The target is a SnoaL-like domain-containing protein from Hyphomicrobiales: MRPASLCEVVERARGGDWDHHLQNFLDAFYALDGDITAQGAMIAEDPGFLGDARPDAFLGGVGEHLARRWRLRFIPAWVRHEARYLDTAMFVPDERNLRTYLLCVSPVSFRPWLIFTGPDPLQRARFPYHRGVVRMPLTFPQGPAAAALFEPER

The starting binder is a nanobody (VHH): QVQLVESGGGPVEAGGSLRLSCAASGRAFGSYNMAWFRQAPGKEREFLSVLLPNGKIVSIADSVKGRFTMSRDPAKITVYLQMNGLKPEDTAVYYCAAGTYVPYNERRIPDYVTDWGQGTQVTVSS

This is the structural model for those sequences.
Amino acid sequence: MRPASLCEVVERARGGDWDHHLQNFLDAFYALDGDITAQGAMIAEDPGFLGDARPDAFLGGVGEHLARRWRLRFIPAWVRHEARYLDTAMFVPDERNLRTYLLCVSPVSFRPWLIFTGPDPLQRARFPYHRGVVRMPLTFPQGPAAAALFEPER
Amino acid sequence: QVQLVESGGGPVEAGGSLRLSCAASGRAFGSYNMAWFRQAPGKEREFLSVLLPNGKIVSIADSVKGRFTMSRDPAKITVYLQMNGLKPEDTAVYYCAAGTYVPYNERRIPDYVTDWGQGTQVTVSS
């Protein structure tokens, strides 16, 4: 069963597998596309702190990135808690030959926390997004061929 | 599974200062979040402050904000609570606590404490 909130991600991650639980959460979040109230509820509550600086900082980036990219009603205040700031830059991936690139492309929601990632750090294979995935509006009936033959991008 | 021993309590005059210490031992001490609580006679245990293994303070109770400061020794075996501007209502048994998760809701923090100290008495006279 997928995590319904970032709080649940953190609770499950206490037993390990941080990346796995976050990825399952993201799949659940993206499956709610078009319901920003439900998506907002998934990140609204402060997930607290594991006490591990890297995931604690990354959580802030996740919350802010999702809120901005999906245009949720609010960016939760907890994403900017001072205790989430890293003292040392974190590169994802941690590859020396990519550092200049990552410094240039890391999103605005991660960079202030000293987190330098690719341009789409929360992308999932099942739910790829390209600049805030836009499903074609249901324009029924707009033309049988257009409506009947549309398939979302992968 | 840390063993916690508080010290530094005792009598102090109103307006005075006191520094509590919590010596922690056991495996993985450096990975624990550390907290201070207090319990006044006839009251529920009250959260005061919590800090992460890296020494950053996550939260401090409004009732003591600006007067109490929590810190951790660089060697990471001792946690401190500096109490300034003490008032008679600060009279309580003060407890050190350790845990591996800090929820946002301060009332839930005790649910995630894995180890408590025995407590040290602070008595503030007028």

The site centres on the target loop from E45 to D52, flanked by helix residues V10, E11 and R14 and by the stretch from H81 to D87. The binder's CDR2 loop meets target F49, G51 and the H81–D87 stretch, while its CDR3 loop covers E45–F49 and the helix. Numbering is sequential along each chain and follows no antibody scheme.

Each round alters the template, meaning the best design so far, and is compared with it. Every structure and every gain, loss or neutral effect described here is computed, not measured.

## Round 1: P53A and V58P

In CDR2, P53 rests against target G51, while V58 lies against target F49 and hydrogen-bonds through its backbone to target H81. What happens when P53A and V58P are made together?

Result: Predicted affinity increases, and this design becomes the template. P58 keeps both of valine's contacts, while A53 only grazes G51. Binder L52 now also meets G51, binder N54 forms a backbone-to-backbone hydrogen bond with it, and binder N33 bonds to the backbone of target L50. Moving the proline may let CDR2 settle closer to the target loop, but neither substitution can be credited alone.

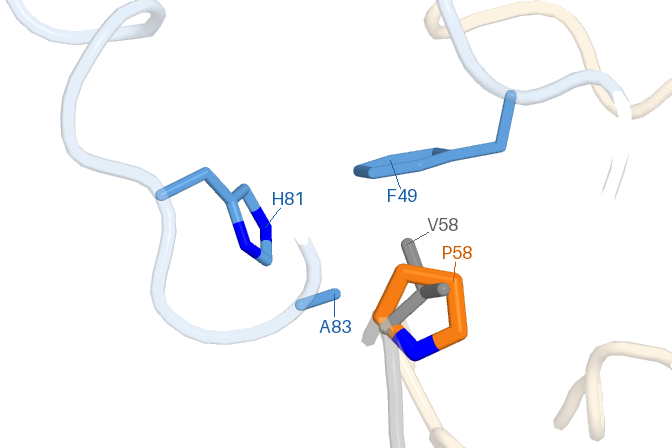
V58P beside target F49, H81 and A83, with the old side chain in gray, the new one in orange and target residues in blue. Only one of the repeated predictions is pictured each time, with dashes for its possible hydrogen bonds; the text goes by what most predictions agree on, which may be fewer bonds.

## Round 2: P58L

Binder P58 touches target F49 and hydrogen-bonds to target H81. How does the longer, more flexible leucine compare?

Result: P58L is predicted to weaken binding, so proline stays. Leucine still reaches F49, but the bond to H81 is gone. A compact residue may fit this spot more easily.

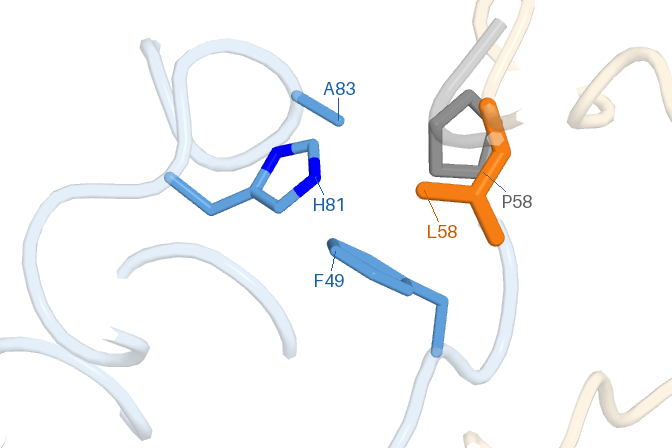
P58L with target F49, H81 and A83.

## Round 3: T100L

T100, in CDR3, makes only light contact with target L50. What follows when this small polar residue becomes leucine?

Result: The modelled interaction gets stronger, and T100L joins the template. L100 brushes target R14 and L50, perhaps adding a little hydrophobic cover at the interface edge. The contacts explain the gain poorly, since binder P58 loses its bond to target H81 and binder R108 loses a salt bridge with target E11.

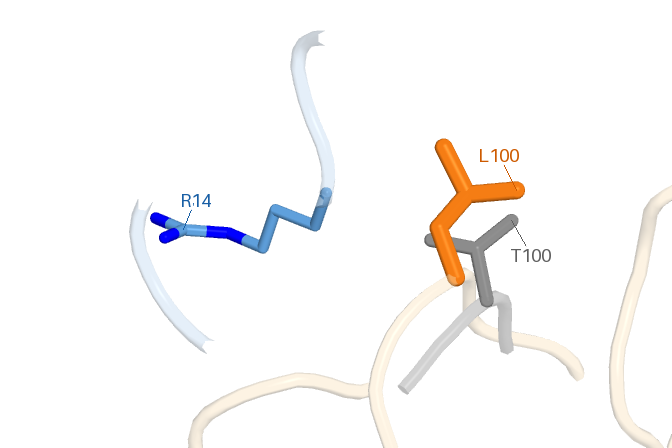
T100L next to target R14.

## Round 4: L100F

Binder L100 sits just within reach of target R14 and L50. What does an aromatic ring do here?

Result: Predicted affinity is much lower, and leucine is retained. The variant cannot be placed reliably on the target, so its contacts are unknown. The rigid ring may be harder to accommodate than leucine.

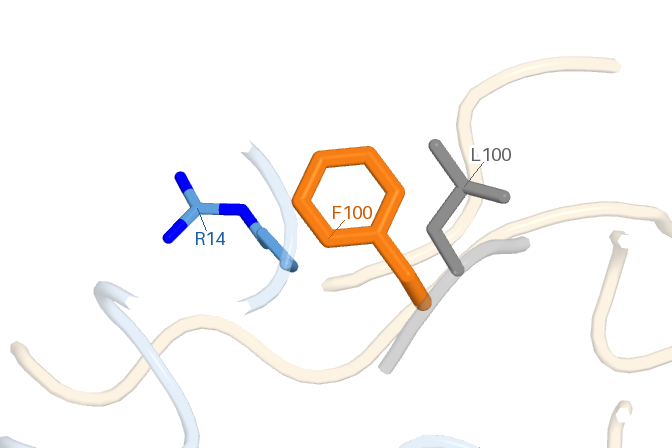
L100F near target R14, with the variant laid onto the template's pose.

## Round 5: L52F

In CDR2, L52 nestles against target F49 and G51. How does phenylalanine, also hydrophobic but larger, fare?

Result: L52F is expected to reduce affinity sharply and is dropped. F52 touches the same two residues, but binder N54 loses its packing against G51, and binder P58 its packing against F49. The extra bulk probably displaces these neighbours.

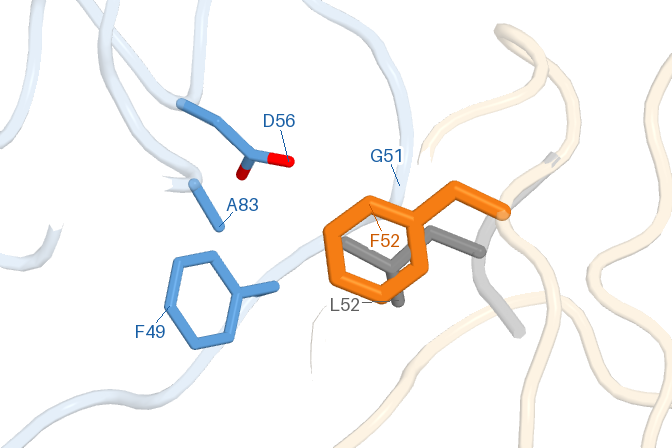
L52F among target F49, G51, D56 and A83.

## Round 6: Y112K

Binder Y112 lies against E11 and R14 on the target helix. What is the effect of a positively charged lysine?

Result: The modelled interaction gets far weaker, and the template is unchanged. No dependable binding arrangement emerges. Lysine could in principle pair with E11, but it lacks tyrosine's broad ring and may be repelled by R14.

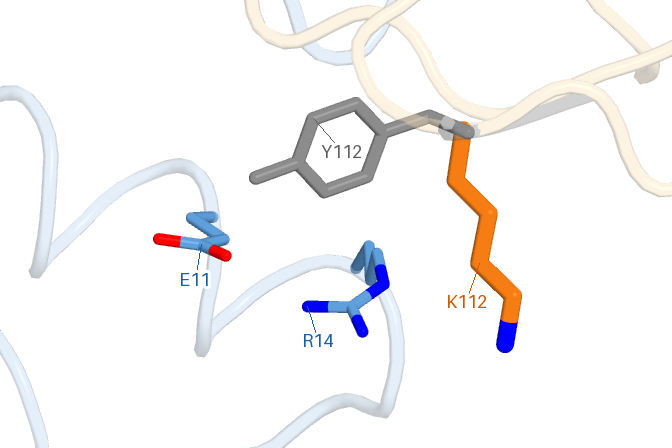
Y112K with target E11 and R14, the variant superimposed on the template's pose.

## Round 7: E106P

E106, in CDR3, has no lasting contact with the target. Does a proline here matter?

Result: E106P is predicted to strengthen binding and is carried forward. P106 makes no consistent contact either, but the bond from binder P58 to target H81 returns. The effect is presumably indirect: proline may stiffen CDR3, or removing a negative charge may suit a site rich in acidic residues.

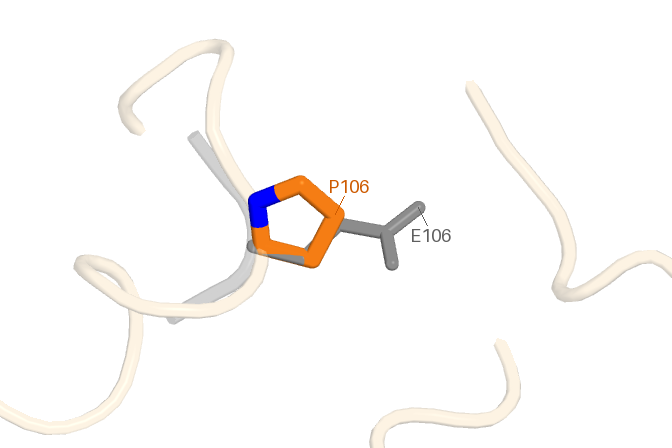
E106P, with no target residue near enough to be drawn.

## Round 8: N105D

Neighbouring binder N105 also lacks a regular partner on the target. What happens with aspartate, similar in shape but negatively charged?

Result: Predicted affinity is essentially unchanged, and the template keeps N105. D105 finds no stable contact, which may be why the charge is tolerated.

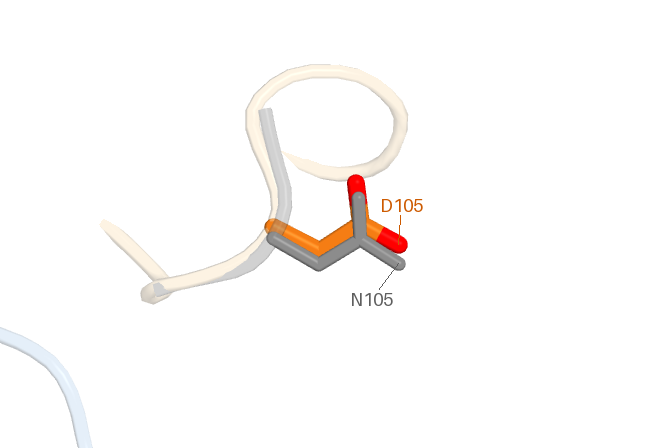
N105D, with no target residue within drawing range.

## Round 9: L52F

Binder L52 still contacts target F49 and G51. How does L52F behave now that the template carries P106?

Result: Predicted affinity decreases steeply again, so L52 stays. The binder adopts a different pose, with F52 against target Y101, L102, G118 and P119. Together with round 5, this suggests that the ring fits poorly at the original site.

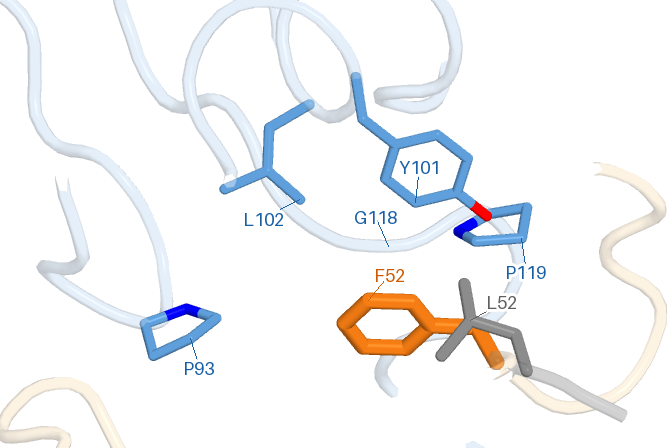
L52F near target P93, Y101, L102, G118 and P119, with the old binder laid onto the new pose.

## Round 10: L100Y

Binder L100 now skims target R14, F49 and L50. What does tyrosine, a ring with a polar tip, bring?

Result: L100Y is predicted to weaken binding greatly and is set aside. Y100 keeps faint contact with F49 and L50 but loses R14. That small change hardly accounts for so large a drop, though ring bulk may contribute.

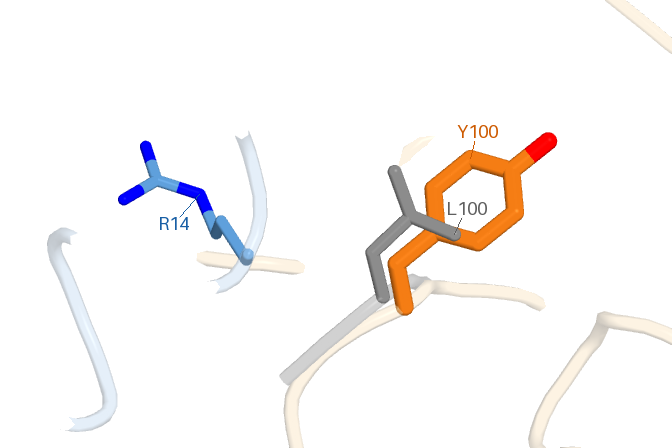
L100Y beside target R14.

## Round 11: L100S

Serine is much smaller and more polar than binder L100. What happens when it takes leucine's place by target R14, F49 and L50?

Result: Predicted affinity is lower, and the template keeps leucine. S100 still grazes R14 and L50 but no longer reaches F49. Like the original threonine, it may offer too little nonpolar surface.

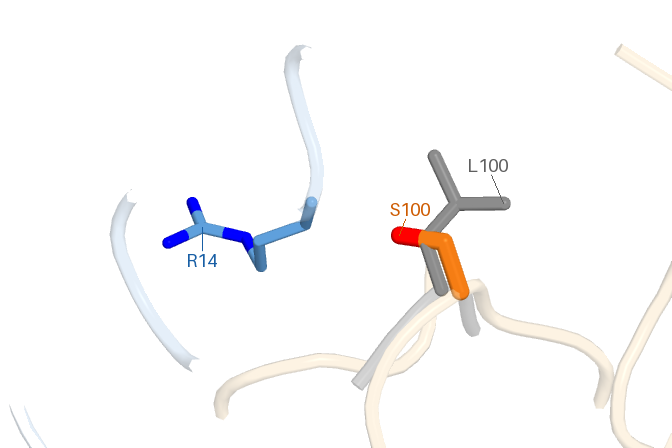
L100S beside target R14.

## Round 12: Y101D and Y112T

Binder Y101 contacts target V10, E11, R14, G48 and F49 and hydrogen-bonds to the backbone of P47, while binder Y112 leans on E11. What comes of pairing Y101D with Y112T?

Result: The pair is expected to reduce affinity severely, and neither is kept. The binder's position becomes too uncertain to assign contacts. Removing both rings probably strips away much of the packing against the helix, and aspartate may repel E11, but the two effects cannot be separated.

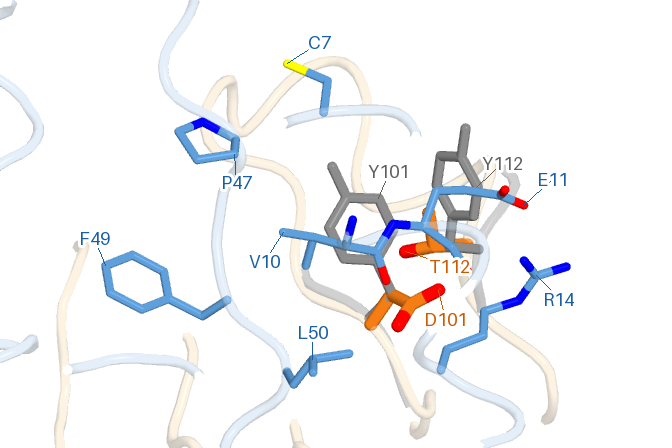
Y101D and Y112T laid onto the template's pose, with target C7, V10, E11, R14, P47, F49 and L50.

## Round 13: L100P and V102I

Binder L100 lightly meets target R14, F49 and L50, and binder V102 shares a backbone-to-backbone hydrogen bond with F49. How do L100P and V102I act together?

Result: The modelled interaction gets weaker, so the template stands. I102 preserves the backbone bond, but P100 loses touch with F49, and the salt bridge from binder K56 to target D87 disappears. Proline may distort the loop, or isoleucine may crowd it; neither is tested alone.

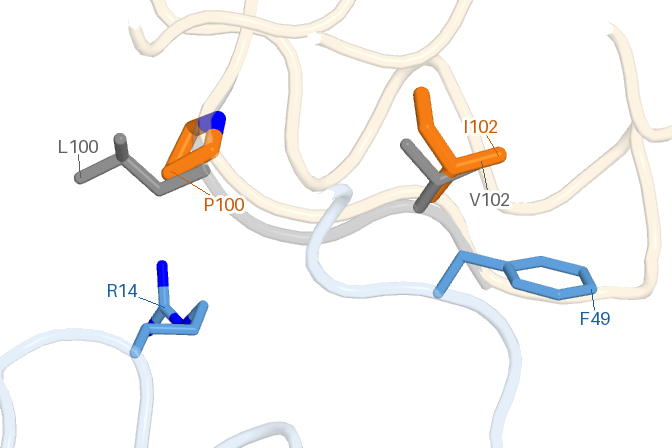
V102I and L100P with target R14 and F49.

## Round 14: P58H

Binder P58 sits against target F49, its backbone bonded to target H81. What changes with histidine's polar aromatic ring?

Result: Predicted affinity is far lower, and proline remains. Like leucine, H58 keeps F49 and loses the H81 bond. That bond is unlikely to be the whole explanation, since round 3 gains without it. Proline's compactness and rigidity may also count.

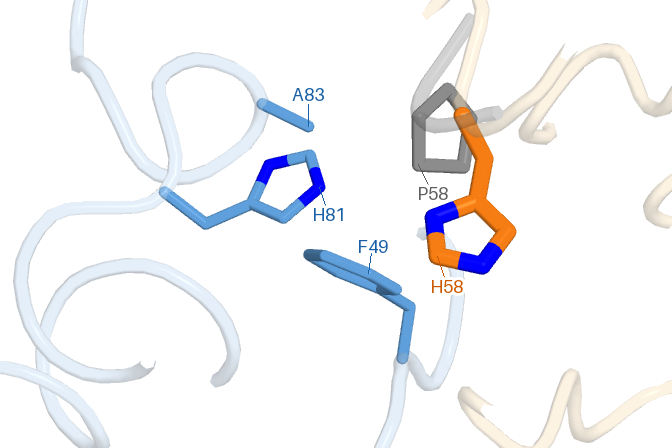
P58H with target F49, H81 and A83.

## Round 15: N54Q

Binder N54 fits against target G51, and their backbones share a hydrogen bond. What does lengthening the side chain by one methylene do?

Result: Predicted affinity decreases greatly, and N54Q is not adopted. The binder shifts to another pose, where Q54 makes only glancing contact with target Y101. Although the original bond uses backbone atoms, it may depend on a loop shape that asparagine supports better.

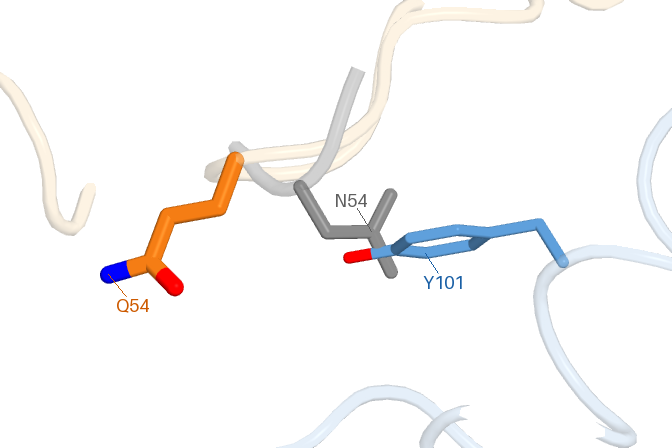
N54Q near target Y101, with the old binder superimposed on the new pose.

## Round 16: A53S

Binder A53 has only marginal contact with target G51. What is the effect of adding a hydroxyl?

Result: The modelled interaction stays about as strong, and alanine is kept. S53 hydrogen-bonds to the backbone of G51, and binder N54 gains a bond to it too. These bonds may merely repay the cost of taking polar groups out of water.

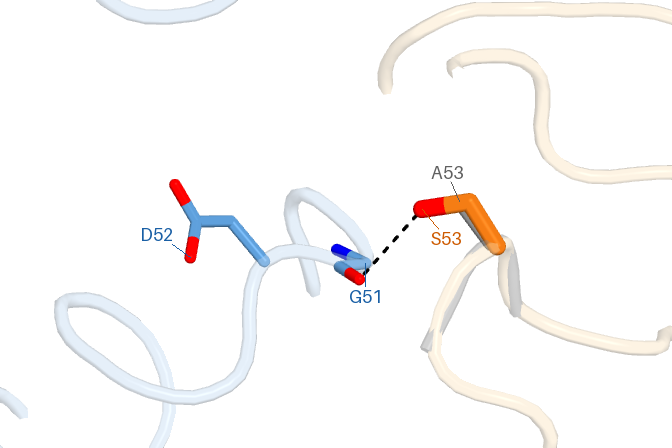
A53S with target G51 and D52.

## Round 17: L100F

Binder L100 remains in loose contact with target R14, F49 and L50. How does phenylalanine fare with P106 in the template?

Result: L100F is expected to reduce affinity, by a smaller margin than in round 4, and leucine stays. This time the variant can be placed, and F100 brushes the same residues as leucine. The contacts therefore leave the loss unexplained.

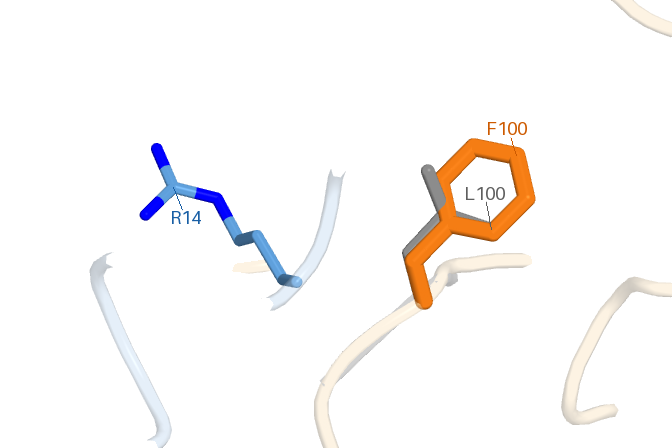
L100F next to target R14.

## What this target wants

The best design comes from round 7 and carries P53A, V58P, T100L and E106P: QVQLVESGGGPVEAGGSLRLSCAASGRAFGSYNMAWFRQAPGKEREFLSVLLANGKIPSIADSVKGRFTMSRDPAKITVYLQMNGLKPEDTAVYYCAAGLYVPYNPRRIPDYVTDWGQGTQVTVSS

Its predicted affinity is much higher than that of the starting binder, and its interface is modelled with confidence.

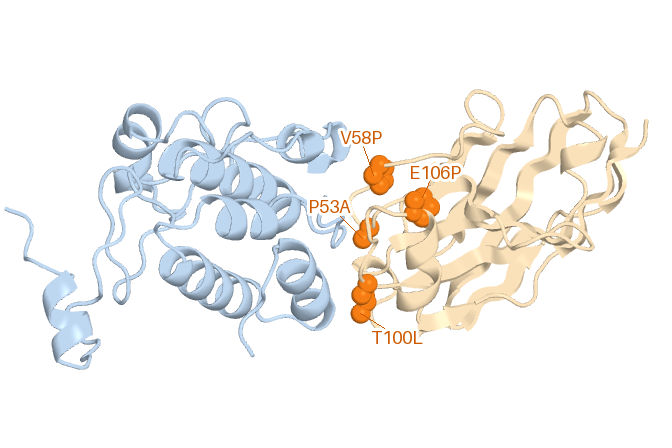
The final complex, with the target in pale blue, the binder in pale orange and side chains that differ from the start as orange spheres.

The predictions favor a binder that follows the backbone of the target's central loop. Binder Y101, V102, N33 and N54 hydrogen-bond to the backbone at target P47, F49, L50 and G51, respectively. Around target F49 and G51, the preferred binder side chains are modest in size: leucine at 52, alanine or serine at 53, asparagine at 54 and proline at 58.

Against the target helix, they favor the binder's tyrosines at 101 and 112, with an aliphatic leucine at 100. Proline at binder 106 appears to help indirectly. Further out, binder K56 meets target A83 and Y85 and pairs with D87, binder R108 pairs with target E45, and binder Y104 rests on target D46. The positive charges suit these acidic partners, although none of these three positions is varied.

The predictions disfavor extra bulk at binder 52, 54 and 58, aromatic or small polar residues at 100, and the charged or small polar replacements tried for Y101 and Y112. They also caution against judging by hydrogen bonds alone, since added bonds can leave predicted affinity unchanged.